Side-chain replacements in a nanobody modelled against a Bacillaceae glutaredoxin domain-containing protein

The starting design was a 119-residue nanobody (VHH) that lay against its target, a glutaredoxin domain-containing protein from Bacillaceae, through its CDR3 loop and part of its framework. All structures were computed rather than measured, as was every judgement that a change strengthened, weakened or preserved binding.

Target sequence: MSTSIIVYTQQSCSHCHRQMEWMNKKHIPFEERDISNEDCRNEFLDLEGKGTPLTLLKSKNTNEIITGFNEKMLAKRLLLD

Starting design: EVQLLESGGGLVQPGGSLRLSCAASGRTDGIVSLAWFRQAPGKERELVSEIDRSGNTKYADSVKGRFTISRDNSKNTLYLQMNSLKPEDTAVYYCNAIVDDENMFELYWGQGTLVTVSS

Predicted complex (target, then binder):
């Protein structure tokens, strides 16, 4: 079983685009969920989301949330080296 | 560090009108868009209307032609003119701001104002 990564985004969110470009460059797979979609927005609000990008790390036993394009924190959590 | 305060809700008969106001204060220069959402009992919060910094507007299909969003930049105030009100418009109406922070688009919400459309 592997960790799945979901990134909640907004349309025109420059920070979301910068994070997704960074993740693509690092070959980190993820699923984008745009909160302009009502179901994706309800998921975001149920997570008590405060802003985008909001990164959800789902593993077997834990969910972890990283708010904003915090490159240092994302590298620490996602690259493990 | 944006505060949003709604007002103008109340009880109105079908076919009536109300004008909602949302006063924004704090660090308002970072606001990239303002919006009205509504939530009826037992339902999801839904977008009613949005206006961006350039003045472009969007409306839910259910309110097009009846509701008009506008803003007064000199007063940092968002308005929603609601005409031809119907019982299905009954909901708590929330003001929403999206603020461009250094590393995210942050969402801020008001406390809500109740609109009841009933005969």
């Amino acid at each position: 079983m592997s960790t799945s990564i979901i990134v909640y985004t907004q349309q025109s969110c420059s920070h979301c685009h910068r994070q997704m470009e960074w993740m693509n460059k690092k070959h980190i797979p993820f699923e984008e969920r745009d909160i302009s979609n009502e179901d994706c927005r309800n998921e975001f609000l149920d997570l008590e989301g405060k802003g985008t990008p909001l990164t959800l790390l789902k593993s077997k036993n834990t969910n972890e949330i990283i708010t904003g394009f915090n490159e240092k924190m994302l590298a620490k959590r996602l690259l493990l080296d | 560090e944006v505060q949003l305060l709604e007002s103008g809700g109340g009880l109105v008969q079908p076919g009536g009108s109300l004008r909602l106001s949302c006063a924004a204060s704090g660090r308002t220069d970072g606001i990239v868009s303002l919006a009205w959402f509504r939530q009826a009992p037992g339902k999801e919060r839904e977008l009613v209307s949005e206006i961006d910094r350039s003045g472009n507007t969007k409306y839910a299909d259910s309110v097009k032609g009846r509701f008009t969003i506008s803003r007064d930049n000199s007063k940092n105030t968002l308005y929603l003119q609601m005409n031809s009100l119907k019982p299905e418009d009954t909901a708590v109406y929330y003001c929403n701001a999206i603020v461009d922070d250094e590393n995210m688009f942050e969402l801020y919400w008001g406390q809500g104002t109740l609109v009841t459309v009933s005969s």

Numbering runs sequentially along each chain and follows no antibody scheme. In the binder's CDR3, D100 and the backbone of D101 hydrogen-bonded to target H15. Binder N103, F105 and L107 made backbone-to-backbone hydrogen bonds with target F69, T52 and K50, respectively. Binder N103 also packed on target G68 and F69, M104 on T67 and G68, F105 on S12, C13 and H15, and L107 on F44. Framework residues F37, E44 and W109 met R41, N42 and L45 of a target helix, with E44 close to the like charges of target E38 and D39. Each step made replacements in the binder and was compared with the parent sequence, meaning the best design up to that point.

In the M104N/L107W variant, the binder's predicted hold on the target was stronger. Leucine at 107 had packed only on target F44. Tryptophan kept that contact and the backbone bond to K50, while also packing on I35 and Q10 and hydrogen-bonding to Q10. Its large ring and polar NH plausibly suited this partly hydrophobic, partly polar patch. N104 still packed on target G68 but no longer on T67, and binder N103 lost its packing on G68. The new contacts pointed to W107, although the replacements were not tested apart. Both entered the parent sequence.

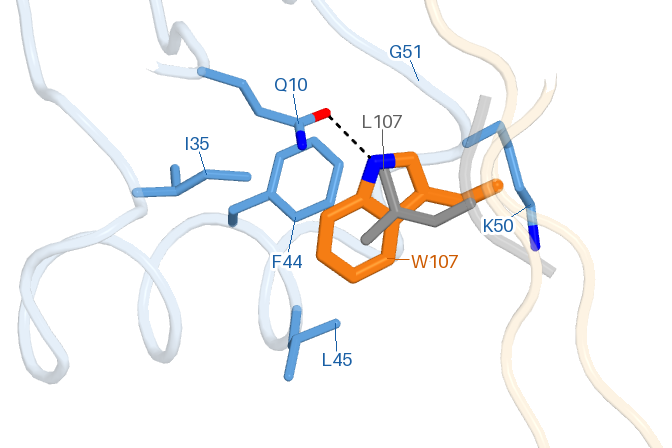
L107W beside target Q10, I35, F44 and K50, with the old side chain gray, the new one orange and target residues blue. These views use one predicted model apiece and draw its polar contacts as dashes; the text goes by what most predictions agree on, which may be fewer bonds.

Given D101P/E102S, the variant was expected to fall far short of the parent sequence in binding. Both original residues had hydrogen-bonded to target H15 through the backbone, and the variant could not be placed on the target with confidence. Proline at 101 may have restricted the loop unfavorably, but a contribution from S102 could not be excluded.

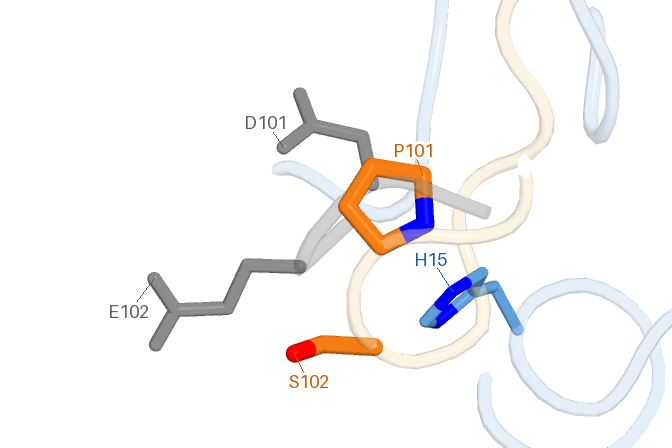
D101P/E102S laid onto the earlier design's pose, near target H15.

For the D100Y/N103D variant, predicted affinity fell sharply, and again no reliable arrangement of the complex emerged. The pair swapped a short hydrogen-bonding partner of target H15 for a bulky ring and put a charge on the residue that had packed on target F69. Either might have unsettled the loop.

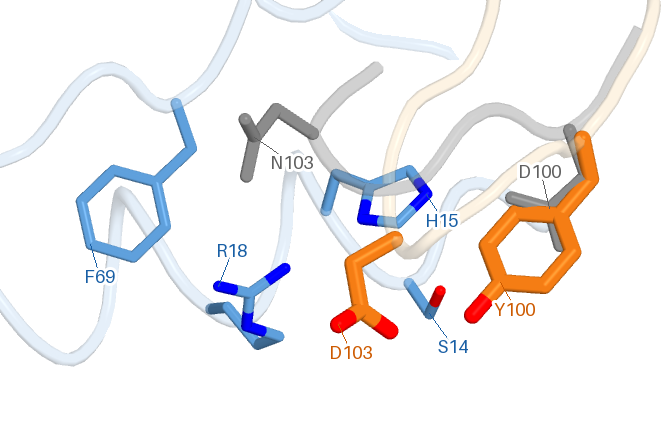
D100Y/N103D laid onto the earlier design's pose, near target S14, H15, R18 and F69.

Were the binder to take on N104T/F105T, the predicted result would be a large loss of binding. T104 packed on target G51 as well as G68. T105 kept the backbone bond to target T52 but gave up the phenyl ring's packing on S12, C13 and H15. This suggested that the backbone bond could not make up for a side chain too short to cover that surface.

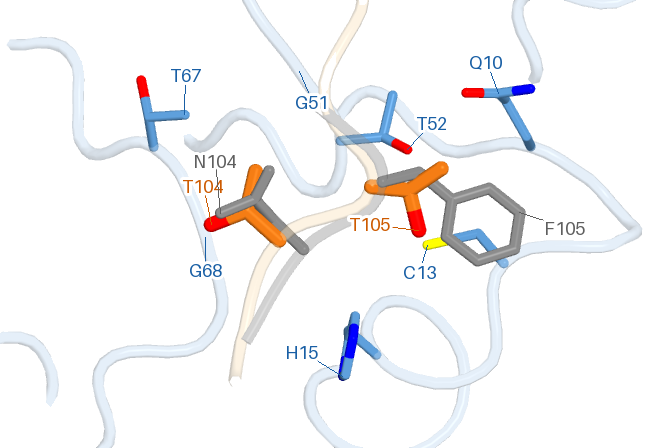
N104T/F105T among target C13, H15, G51, T52 and G68.

With F105L/E106Q, the modelled hold on the target was much weaker, and the binder's position became uncertain. The pair removed the ring that had rested on target S12, C13 and H15 and neutralized a glutamate that only grazed K50 and G51. Without a dependable structure, the loss could not be assigned to either replacement.

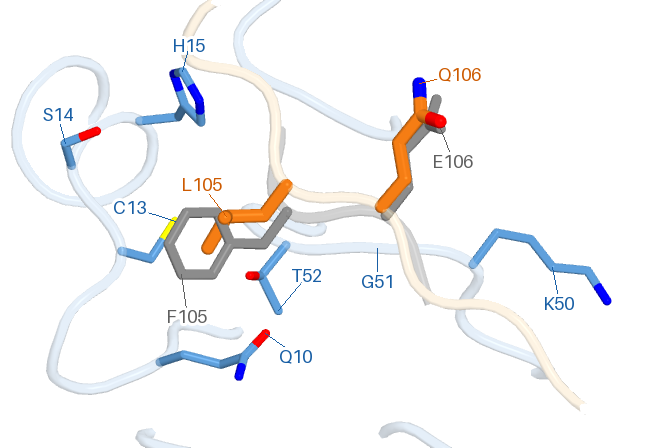
F105L/E106Q laid onto the earlier design's pose, near target C13, H15, K50 and G51.

The D101L/E106A variant was expected to surpass the parent sequence in binding. L101 kept the backbone bond to target H15, and A106 brushed K50 and G51 as the glutamate had. Packing on target G68 passed from binder N104 to N103. These small shifts did not explain the gain, though shedding acidic side chains that made no salt bridge may have eased the approach to the target. Both replacements were carried forward.

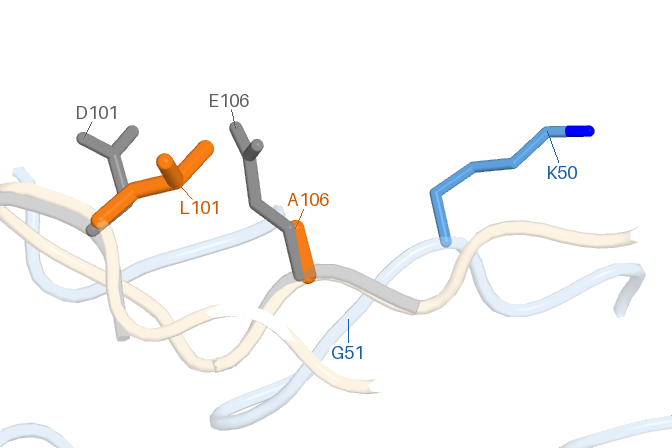
D101L/E106A, with target K50 and G51.

For D100S/E102L, computed affinity fell. L102 preserved the backbone bond to target H15, and binder F105 gained packing on Q10, but S100 merely skimmed H15 where aspartate had formed a hydrogen bond. The loss of that bond was the likelier cause, as serine is shorter and lacks a carboxylate to accept a bond from histidine.

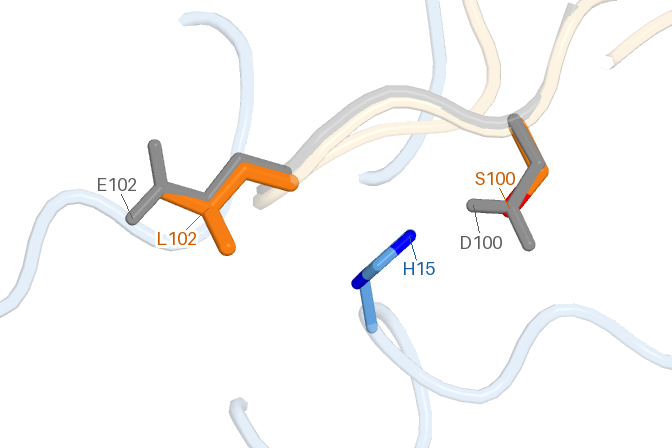
D100S/E102L beside target H15.

Adopting D100G/F105Y was predicted to bring a large loss of binding, and the variant had no trustworthy placement. Glycine removed the side chain that had bonded to target H15 and would be expected to loosen the loop. Tyrosine added a hydroxyl to a ring already packed on S12, C13 and H15. Whether tyrosine alone would be tolerated remained open.

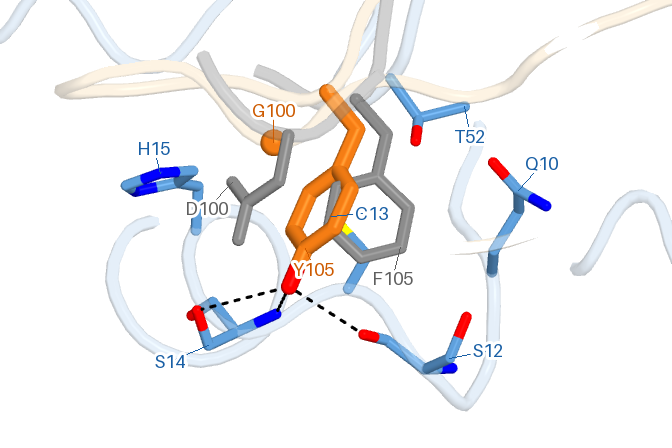
D100G/F105Y among target S12, C13, H15 and T52.

In the I98Q/L101Y variant, the predicted hold was far weaker, with no well-defined binding geometry. I98 had only just reached target Q10, and L101 had engaged H15 through its backbone, so the earlier contacts offered little explanation. An effect on the loop's own shape was possible.

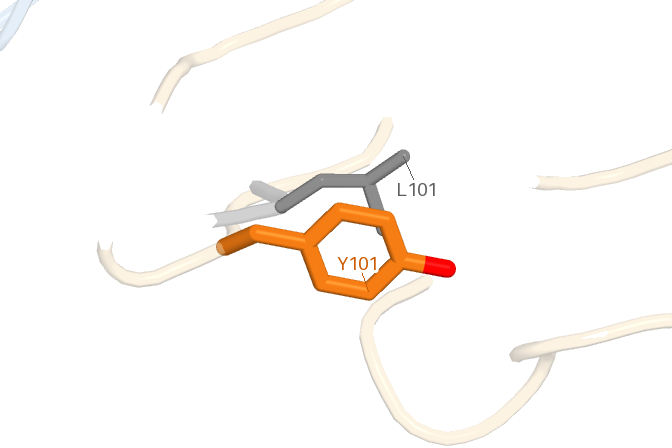
L101Y, with no target residue close enough to be drawn.

Given E102P/N104M, the variant was expected to bind better than the parent sequence. Restoring methionine at 104 turned a glancing contact into packing on target T67 and G68, a surface that its long, flexible side chain could plausibly follow. P102 retained the backbone bond to H15, presumably through its carbonyl, and may have stiffened the loop. Binder F105 gained packing on target Q10, while N103 lost it on G68. The pair joined the parent sequence, with their separate contributions unresolved.

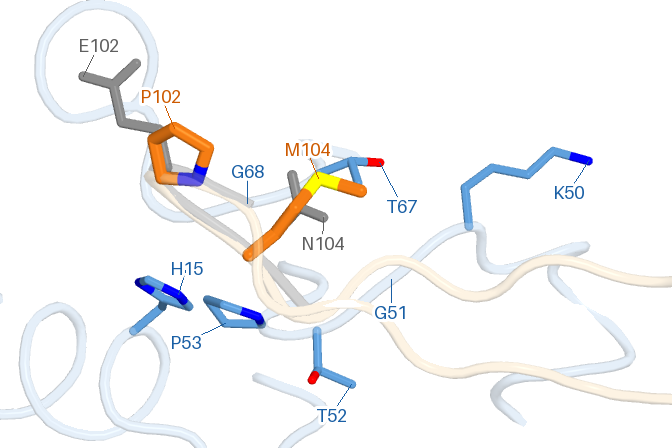
E102P/N104M among target H15, T52, P53, T67 and G68.

For the D100L/F105G variant, predicted affinity dropped steeply. L100 could not hydrogen-bond to target H15 and only grazed it and S14. G105 kept the backbone bond to T52 but had no side chain to cover Q10, S12, C13 and H15. Binder N103 also lost its packing on F69, and M104 on T67, suggesting that the disturbance had spread along the loop.

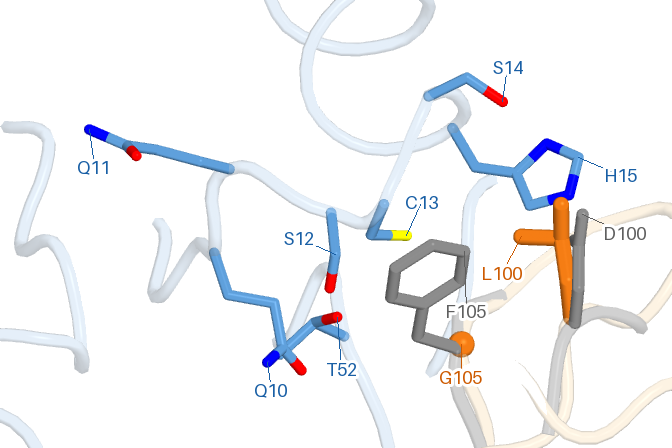
D100L/F105G near target Q10, S12, C13, S14 and H15.

Were the binder to carry N103T/A106R, predicted binding would be essentially unchanged. T103 reproduced both the backbone bond and the packing that asparagine had made with target F69. R106 packed on target K50 and hydrogen-bonded to its backbone, while binder F105 lost its packing on Q10. The added contacts brought no net benefit, and the parent sequence was kept.

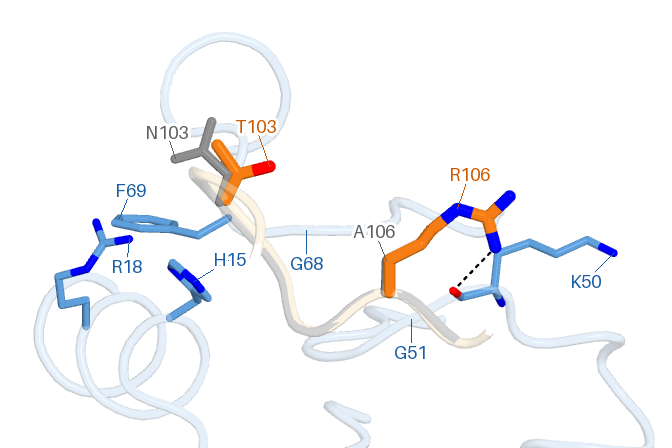
N103T/A106R beside target K50, G51, G68 and F69.

With P102K/F105L, the computed hold on the target was about the same. K102 maintained the backbone bond to target H15. L105 kept the bond to T52 and packed on Q10 and C13, but not on S12 or H15. Binder N103 regained packing on G68, and W109 lost it on L45. Leucine could thus stand in for phenylalanine in this setting, unlike in F105L/E106Q, though K102 may have masked a cost. Neither replacement was retained.

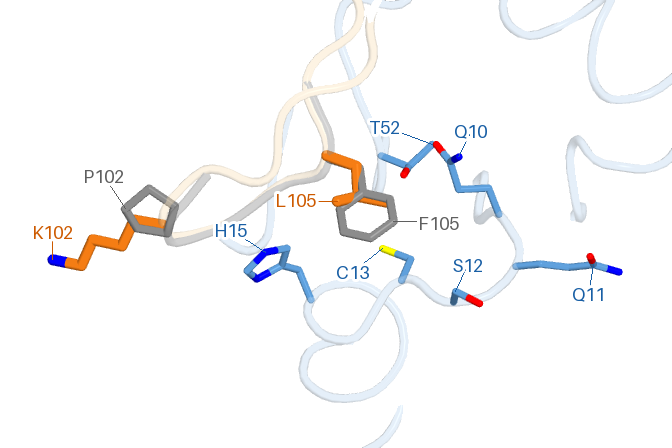
P102K/F105L near target Q10, S12, C13, H15 and T52.

The M104F/F105V variant was expected to bind far less well than the parent sequence. F104 added packing on target G51 to that on T67 and G68. V105 packed on Q10 and C13 but not S12 or H15, and binder N103 lost its packing on F69. Because leucine had reached the same residues as valine in a variant that held level, contacts at 105 alone did not account for the drop. Valine's short, branched shape or the rigid ring at 104 may have contributed.

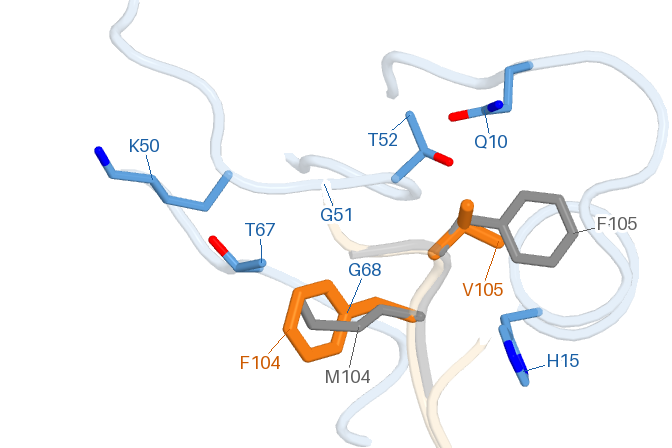
M104F/F105V among target Q10, H15, G51, T67 and G68.

For N103F/M104L, predicted affinity stayed roughly level. F103 kept the backbone bond to target F69 without packing on it, and L104 made only light contact with T67, G68 and nearby residues. Binder P102 lost its bond to H15, and F105 its packing on Q10. The thinner interface did not explain the even outcome, and the parent sequence stood.

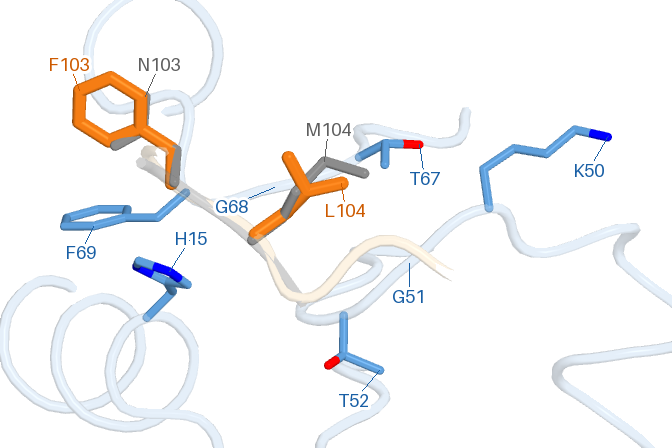
N103F/M104L beside target T67, G68 and F69.

Taking on I98T/F105L was predicted to cause a loss of binding. T98, like isoleucine, scarcely met target Q10, and L105 again left S12 and H15 uncovered. Binder W107 lost its hydrogen bond to Q10 while gaining packing on R41 and L45, and M104 gained packing on G51. Leucine at 105 had now appeared in one level and two poorer variants, suggesting that it was a less dependable fit than phenylalanine.

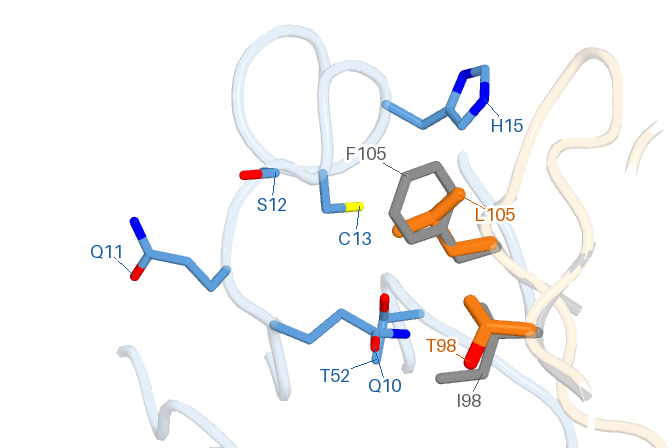
I98T/F105L near target Q10, S12, C13 and H15.

In the F105T/A106Q variant, the modelled hold was much weaker. Q106 gained a hydrogen bond to the backbone of target K50, but T105, though still bonded to T52, packed only on C13. Binder N103 lost its packing on F69, and M104 exchanged G68 for G51. Threonine at 105 had accompanied a large loss with two different partners, which made it the more probable cause.

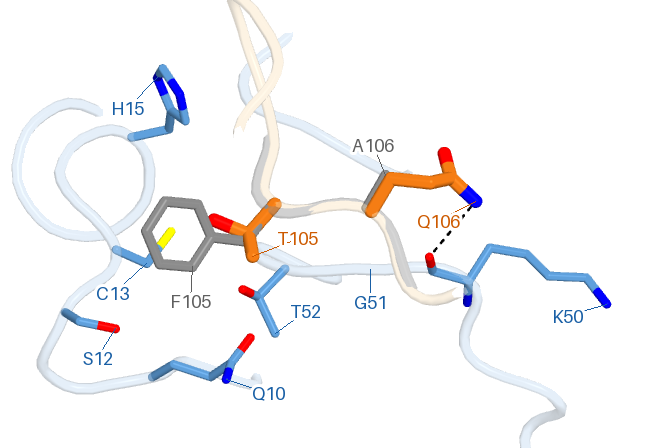
F105T/A106Q among target C13, H15, K50, G51 and T52.

Given A106G/W107L, the variant was expected to fall short of the parent sequence in binding. G106 brushed target K50 and G51 much as alanine had. L107 kept the backbone bond to K50 and the packing on F44, but lost the packing on I35 and all of tryptophan's interactions with Q10. Binder F105 also stopped packing on Q10. This supported a role for W107 in the first step's gain, although glycine's flexibility may have added to the loss.

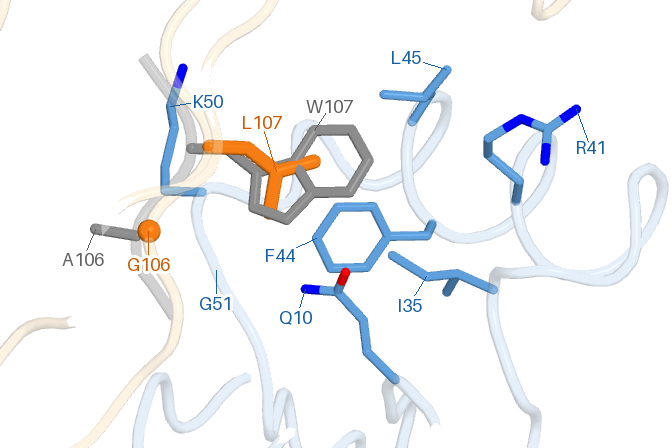
A106G/W107L among target Q10, I35, F44, K50 and G51.

The best design overall therefore carried D101L/E102P/E106A/L107W, with position 104 returned to its original methionine. It was predicted to bind far better than the starting design, and its interface was modelled with confidence.

Final design: EVQLLESGGGLVQPGGSLRLSCAASGRTDGIVSLAWFRQAPGKERELVSEIDRSGNTKYADSVKGRFTISRDNSKNTLYLQMNSLKPEDTAVYYCNAIVDLPNMFAWYWGQGTLVTVSS

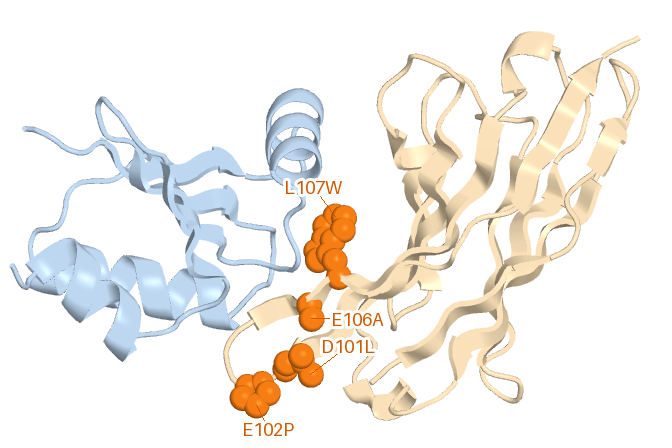
The whole final complex, with the target pale blue, the binder pale orange and side chains that differ from the start as orange spheres.

Taken together, the predictions favored a CDR3 whose backbone at 103, 105 and 107 bonded to target F69, T52 and K50, supported by framework F37, L47 and W109 packing on target R41 and L45. Three binder side chains appeared to carry the interface: aspartate at 100 to hydrogen-bond with target H15, phenylalanine at 105 to cover Q10, S12, C13 and H15, and tryptophan at 107 to span Q10, I35 and F44. Methionine at 104 suited target T67 and G68, although leucine there was tolerated alongside F103. Positions 101, 102 and 106 did well with leucine, proline and alanine in place of acidic residues, and 102, 103 and 106 each accepted alternatives in some pairings.

Because every replacement was made in a pair, the cautions were inferences. The predictions argued against giving up D100, putting a small or β-branched residue at 105, or shrinking W107. Variants with a polar residue at 98, proline or tyrosine at 101, or aspartate at 103 also fared poorly, and extra contacts from 104 or 106 did not make up for a short side chain at 105.